The target is the DNA ligase D-like protein (predicted 3'-phosphoesterase) from Actinoplanes.

Target sequence: MRPAFVLHDHRKPRPHFDLRLEEDGVLRSWAVPRGLPTESGKNRLAVAVPDHDLDHLTYTDSDKSIADIGWWEQEDRNDKRFVFTLHGRDGSHRYALIHTDGVNWLLLRTKDQPQQ

Starting minibinder sequence: MLTDKQLTALIAELLAEYEREHGWRASRRARNSLRSAIKYIAAGKDVTRAEVKEMVFDLGENHHEEEKEAAANQ

A model of the two together, with the target as the first chain:
């Protein structure tokens, strides 16, 4: 099964990114103000936000555009740690979301990356 | 290698430095999240003060901007 993901580039309330992963008929969503990390060691805040309907996968408007889109797969998951690979327009990259407090998560790029 | 207590104290010291420089007082949630994140990153590693400062200031900036926007839009 190939569940979809989208990375939105969103201007409100200020420029940030939203990462959305299709799961169980909804889009599990995090705001990532500084975007996905491009290298291991660059760690980002991710803020969990309410799920969205699936029609949001392709939604755009004057304040929201699609920065990346494709499919994702789960590598490992529990209440603290969620490891996944995003298969986007420019290749495949593996990330981890680590729960830190409340809606706040740490988003990082794993050292081990999938073979392209 | 810093002990857990030493790392916790260092994180608090460096966050206070960030708060003074930027006129920001981090919420309890932001403070807890930043501490938890840095302890996760540093676990089992011999980190320097400079490396901890880089982490505190980078994540501190993330939390600072998020709290500003949340207050403006909530």
């Amino acid at each position: 099964m190939r569940p979809a993901f989208v990375l939105h580039d969103h201007r409100k309330p200020r420029p940030h990114f939203d990462l959305r992963l299709e799961e169980d008929g909804v889009l599990r969503s995090w705001a990532v103000p500084r975007g996905l990390p491009t290298e291991s060691g660059k760690n980002r805040l991710a803020v969990a936000v309410p799920d969205h309907d699936l029609d949001h996968l392709t939604y755009t408007d004057s304040d929201k555009s699609i920065a990346d889109i494709g499919w994702w797969e789960q590598e490992d998951r529990n209440d603290k740690r969620f490891v996944f690979t995003l298969h986007g327009r420019d290749g495949s990259h593996r990330y981890a979301l680590i729960h830190t407090d409340g809606v706040n998560w740490l988003l990082l790029r794993t050292k081990d990356q999938p073979q392209q | 290698m810093l002990t857990d207590k030493q790392l916790t104290a260092l994180i608090a010291e460096l966050l206070a430095e960030y708060e003074r420089e930027h006129g920001w007082r981090a919420s309890r949630r932001a403070r807890n999240s930043l501490r938890s994140a840095i302890k996760y990153i540093a676990a089992g590693k011999d980190v320097t003060r400079a490396e901890v400062k880089e982490m505190v200031f980078d994540l501190g900036e993330n939390h600072h901007e998020e709290e500003k926007e949340a207050a403006a839009n909530q």

All structures and effects on binding described here are computed, not measured by experiment.

The first mutant changes A to I at position 37 and N to R at position 62, and it seems from the prediction to bind far less strongly than the starting design, which remains the running best. Originally, binder A37 rests on target L106 and binder N62 on target L45. The mutant cannot be placed reliably. Isoleucine may crowd a tight spot, or arginine may be repelled by target R34 and R44, but the effects cannot be separated.

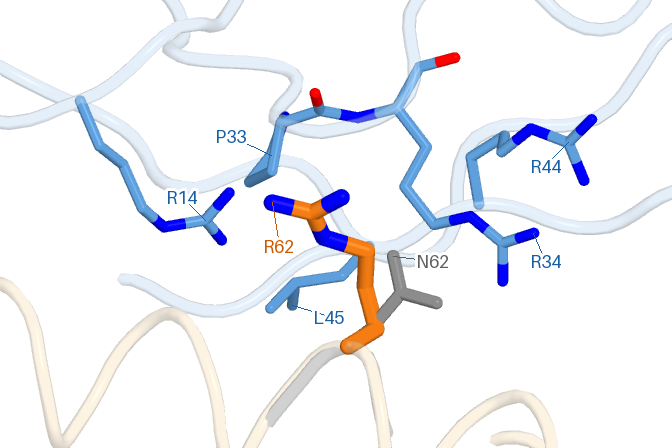
N to R at position 62, overlaid on the earlier pose near target R34, R44 and L45, with the old side chain gray, the new one orange and target residues blue. The close-ups each come from a single predicted structure, whose polar contacts are dashed; the text follows the consensus of the predictions, so the two can differ.

With Y to H at position 40 and E to R at position 65, the binder is a much weaker predicted hit. Binder Y40 normally hydrogen-bonds to target R81 and leans on target I98, while binder E65 lies against target R14. No convincing complex forms, possibly because histidine falls short or because arginine meets a like charge.

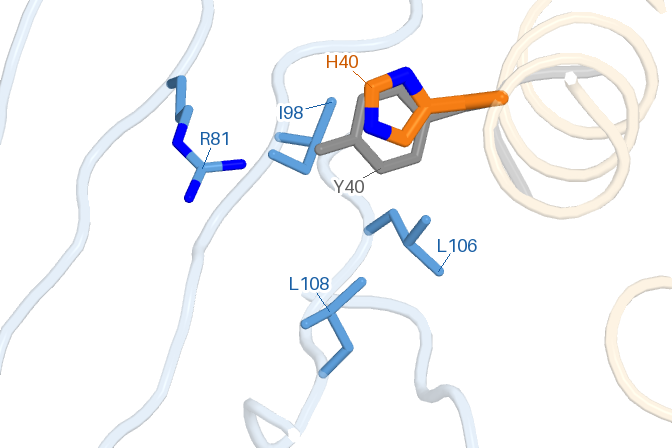
Y to H at position 40, overlaid near target R81, I98, L106 and L108.

Modeled next are S to H at position 36 and I to Q at position 41, which appear to impair binding. In the running best, S36 touches target T100, and I41 sits against target N43 and L106. The new contacts are uncertain, though a bulky ring or the loss of a hydrophobic partner for that leucine could be responsible.

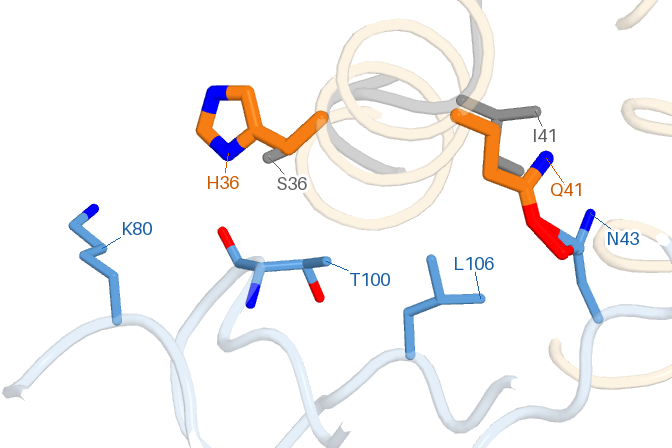
S to H at position 36 and I to Q at position 41, with target N43, K80, T100 and L106.

As for D to M at position 58, the binder ends up with far worse predicted binding. Its D58 only grazes target R34, N43 and R44, and the mutant has no dependable placement. A long hydrophobic side chain probably suits this polar patch poorly.

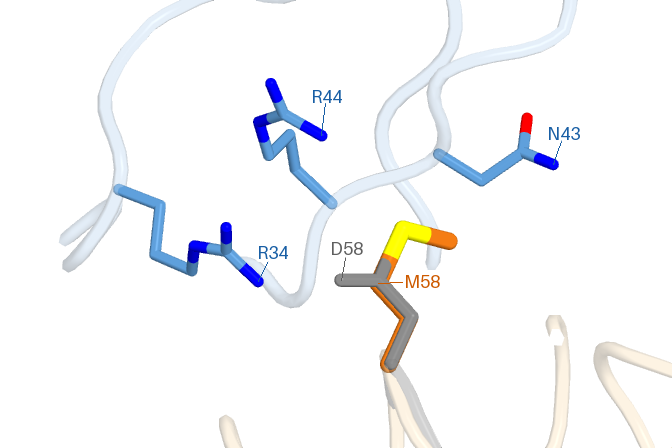
D to M at position 58, overlaid near target R34, N43 and R44.

For D to Q at position 58, the computed consequence is that binding worsens sharply. Aspartate's glancing contacts again give way to an uncertain complex. Glutamine is polar, so polarity alone seems insufficient, and the extra length it shares with methionine may be the trouble.

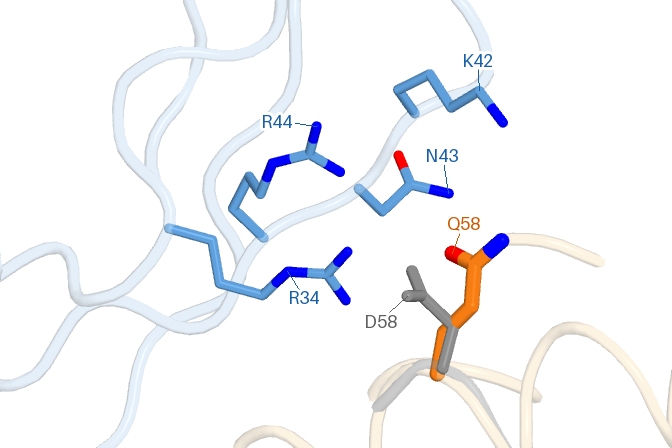
D to Q at position 58, overlaid near target R34, K42, N43 and R44.

The mutant with Y to K at position 40 shows much poorer predicted binding. It gives up the ring on target I98 and the hydroxyl that bonds to target R81, and finds no clear binding mode. Placing a positive charge beside that arginine likely adds to the cost.

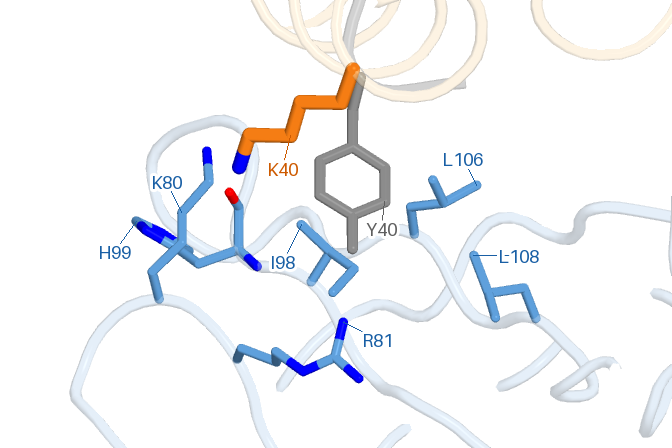
Y to K at position 40, overlaid near target K80, R81 and I98.

It seems that H to I at position 63 makes the modeled binder hold far less strongly than the running best. Binder H63 lies against target L45, which ought to welcome isoleucine, yet the mutant cannot be positioned with confidence. The contacts do not explain this result.

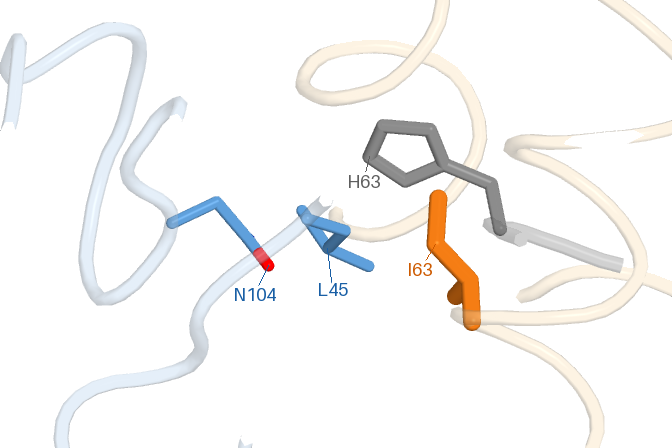
H to I at position 63, with target L45 and N104.

The binder with R to I at position 29 is predicted to be a much weaker hit. Its R29 merely brushes the target from D101 to N104, and no trustworthy structure emerges with isoleucine. Attraction to target D101 might matter, but such light contact hardly accounts for the loss.

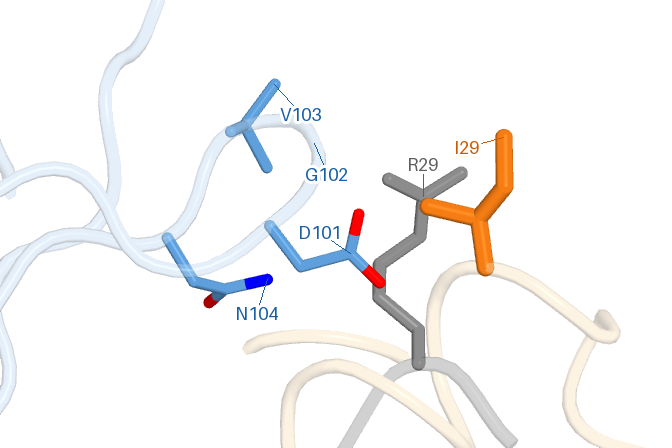
R to I at position 29, with target D101, G102, V103 and N104.

What is modeled in this case is E to Y at position 65, and it appears to enhance binding greatly. Where glutamate lies only against target R14, tyrosine also covers target P33 and R34 and hydrogen-bonds to the backbone of target P15. An aromatic ring fits well against proline and arginine, and its hydroxyl plausibly fixes it in place. Binder E66 also reaches target P33, although binder K68 now sits near the like charge of target R14. This mutant becomes the running best.

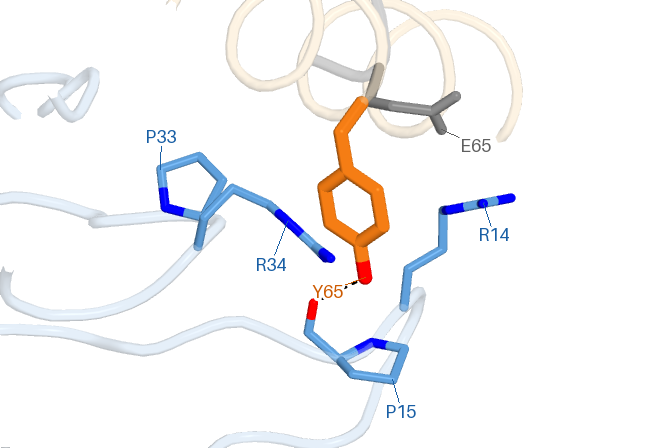
E to Y at position 65, with target R14, P15, P33 and R34.

As for N to E at position 62, the binder is expected to bind about as well as before. Glutamate keeps the hydrogen bond to the backbone of target L45 and adds salt bridges to target R34 and R44. However, it no longer nestles against that leucine, and binder E61 loses its own bridge to target R34. Gains and losses seem to cancel, and the change is not kept.

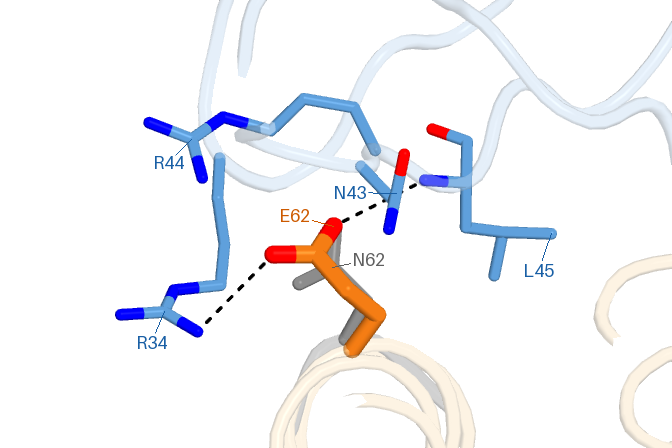
N to E at position 62, with target R34, N43, R44 and L45.

For D to N at position 58, the predicted consequence is that binding improves greatly. Aspartate only skims target G41, K42 and N43, whereas asparagine hydrogen-bonds to the backbone of target N43. The amide supplies a donor that aspartate lacks, without the added length of glutamine, which may explain why the two amides fare so differently, albeit in different backgrounds. N58 joins Y65 in the running best.

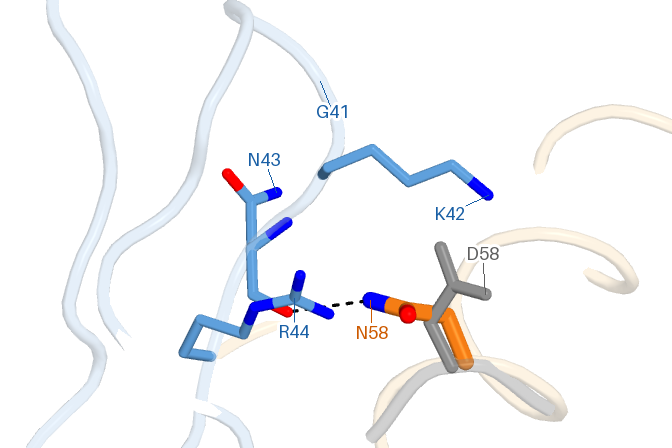
D to N at position 58, with target G41, K42, N43 and R44.

The mutant with E to R at position 61 shows far poorer computed binding. The salt bridge from binder E61 to target R34 disappears, and the binder adopts a different pose in which its R61 just reaches target T60. Charge repulsion is the likely cause.

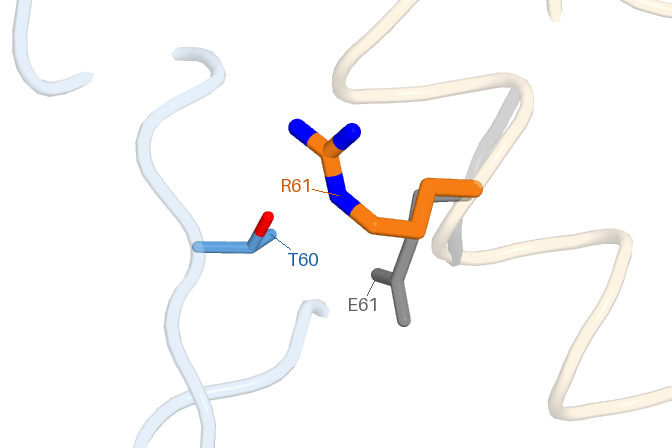
E to R at position 61, near target T60, with the old binder laid onto the new pose.

Changing Y back to E at position 65 seems, in the model, to leave the binder far weaker than the running best. Glutamate retains only a faint touch on target R34, losing the contact with target P33 and the backbone bond to target P15. Binder N62 and E66 lose contacts too, which suggests that tyrosine helps seat this helix. Y65 stays.

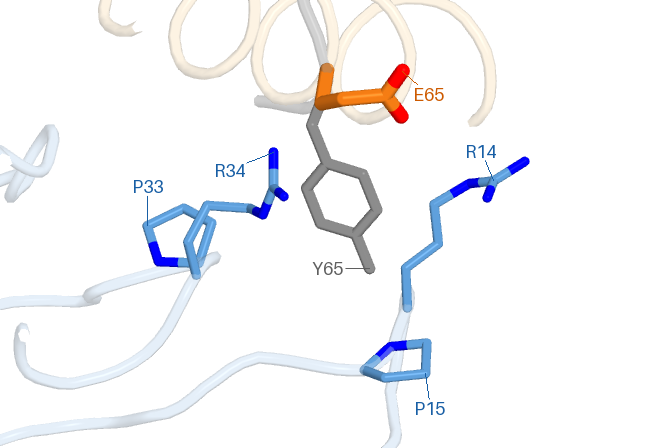
Y to E at position 65, with target R14, P15, P33 and R34.

With N to D at position 62 and E to L at position 69, the binder is a stronger predicted hit than the running best. Aspartate preserves asparagine's packing and backbone bond at target L45, while adding a salt bridge to target R34 and contact with target R44. Leucine stays on target P13 and R14 and extends to target H16, offering them a nonpolar surface. Elsewhere, binder Y40 regains its bond to target R81, and binder A72 meets target P13. Either change could be responsible, and both are carried forward.

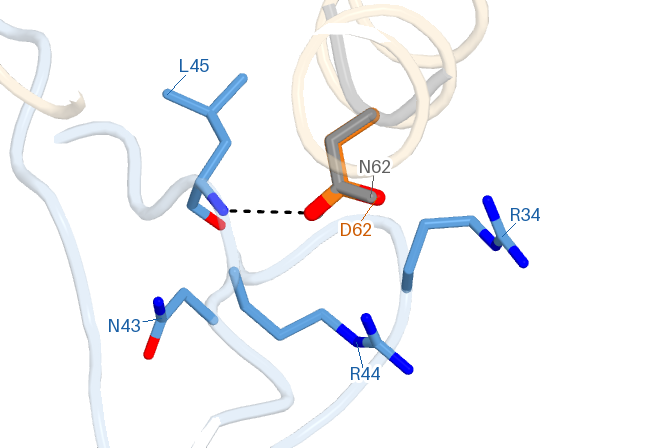
N to D at position 62, with target R34, N43, R44 and L45.

Modeled together, R to F at position 29 and Y to W at position 40 appear to impair binding severely. In the running best, R29 rests on target N104 and Y40 engages target R81 and I98. The mutant has no credible placement. Tryptophan is bulkier and lacks the hydroxyl, but the phenylalanine may contribute as well.

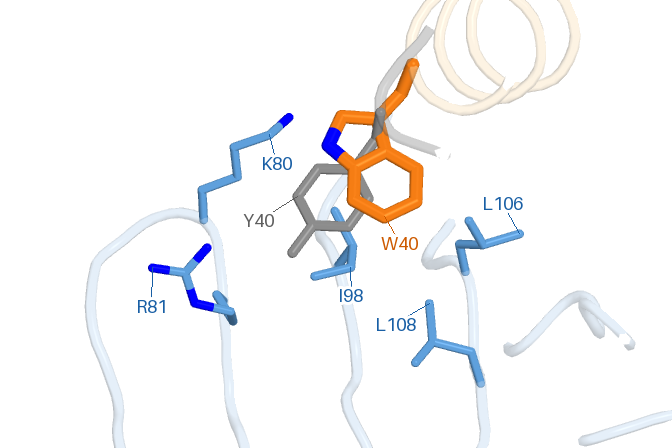
Y to W at position 40, with target R81, I98 and L106.

As for S to Q at position 36, predicted binding ends up about where it was. Both side chains lie against target T100, so the longer one appears to be tolerated without adding anything. The running best keeps its serine.

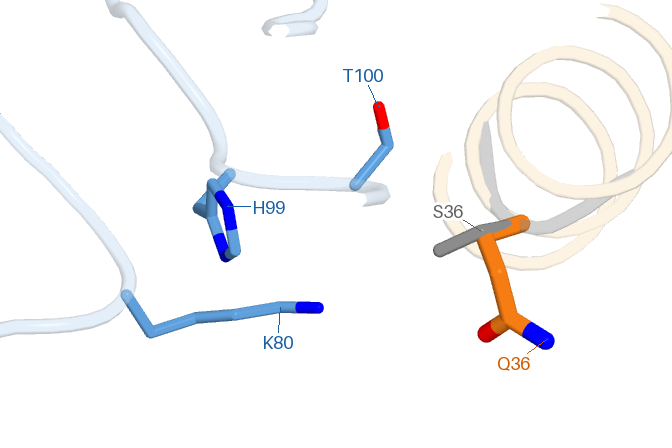
S to Q at position 36, with target K80, H99 and T100.

For D to Y at position 62, the computed result is that binding worsens greatly. Binder D62 fits among target R34, R44 and L45, held by its salt bridge and backbone hydrogen bond. With tyrosine the complex is unresolved, presumably because a large neutral ring neither fits there nor answers the charge.

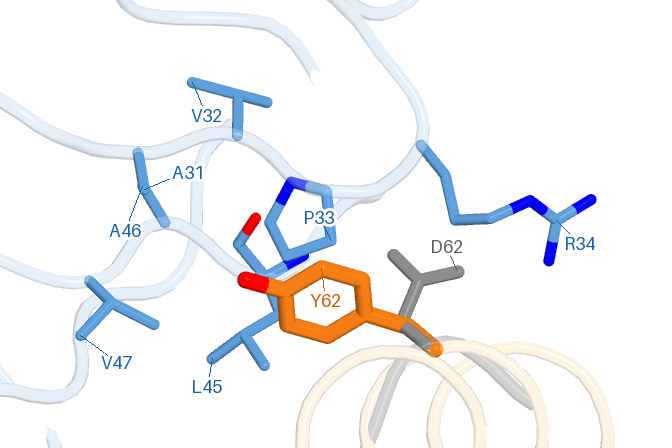
D to Y at position 62, overlaid near target P33, R34, L45 and V47.

The best design overall combines D to N at position 58, N to D at position 62, E to Y at position 65 and E to L at position 69. It is predicted to bind far better than the start, with a confidently modeled interface.

Final sequence: MLTDKQLTALIAELLAEYEREHGWRASRRARNSLRSAIKYIAAGKDVTRAEVKEMVFNLGEDHHYEEKLAAANQ

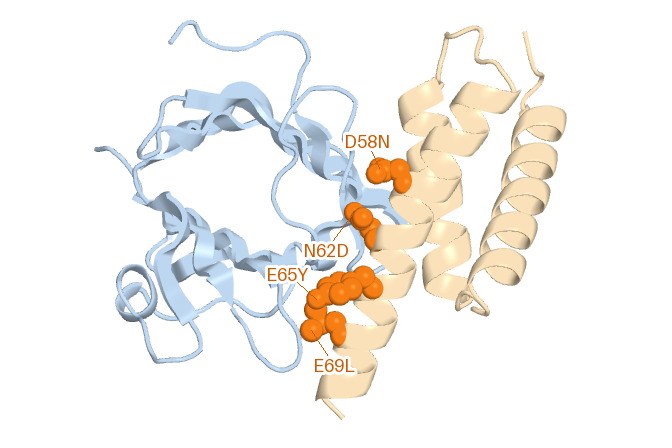
The final complex, with the target pale blue, the binder pale orange and side chains that differ from the start as orange spheres.

The predictions favor a binder whose third helix meets the target's arginines, prolines and exposed backbone. The clearest preferences are tyrosine at position 65, against target P15, P33 and R34, and a short amide at 58 for the backbone of target N43. Glutamate at 61 pairs with target R34. Aspartate at 62 and leucine at 69 are favored together, and histidine at 63 is preferred over isoleucine beside target L45.

On the binder's second helix, the models favor keeping Y40 against target R81 and I98, and R29 near target N104. Nonpolar binder A37 and I41 cover target L106, while position 36 accepts serine or glutamine. The predictions argue against positive charge at binder positions 40 and 61, longer side chains at 58 and a bulky ring at 62.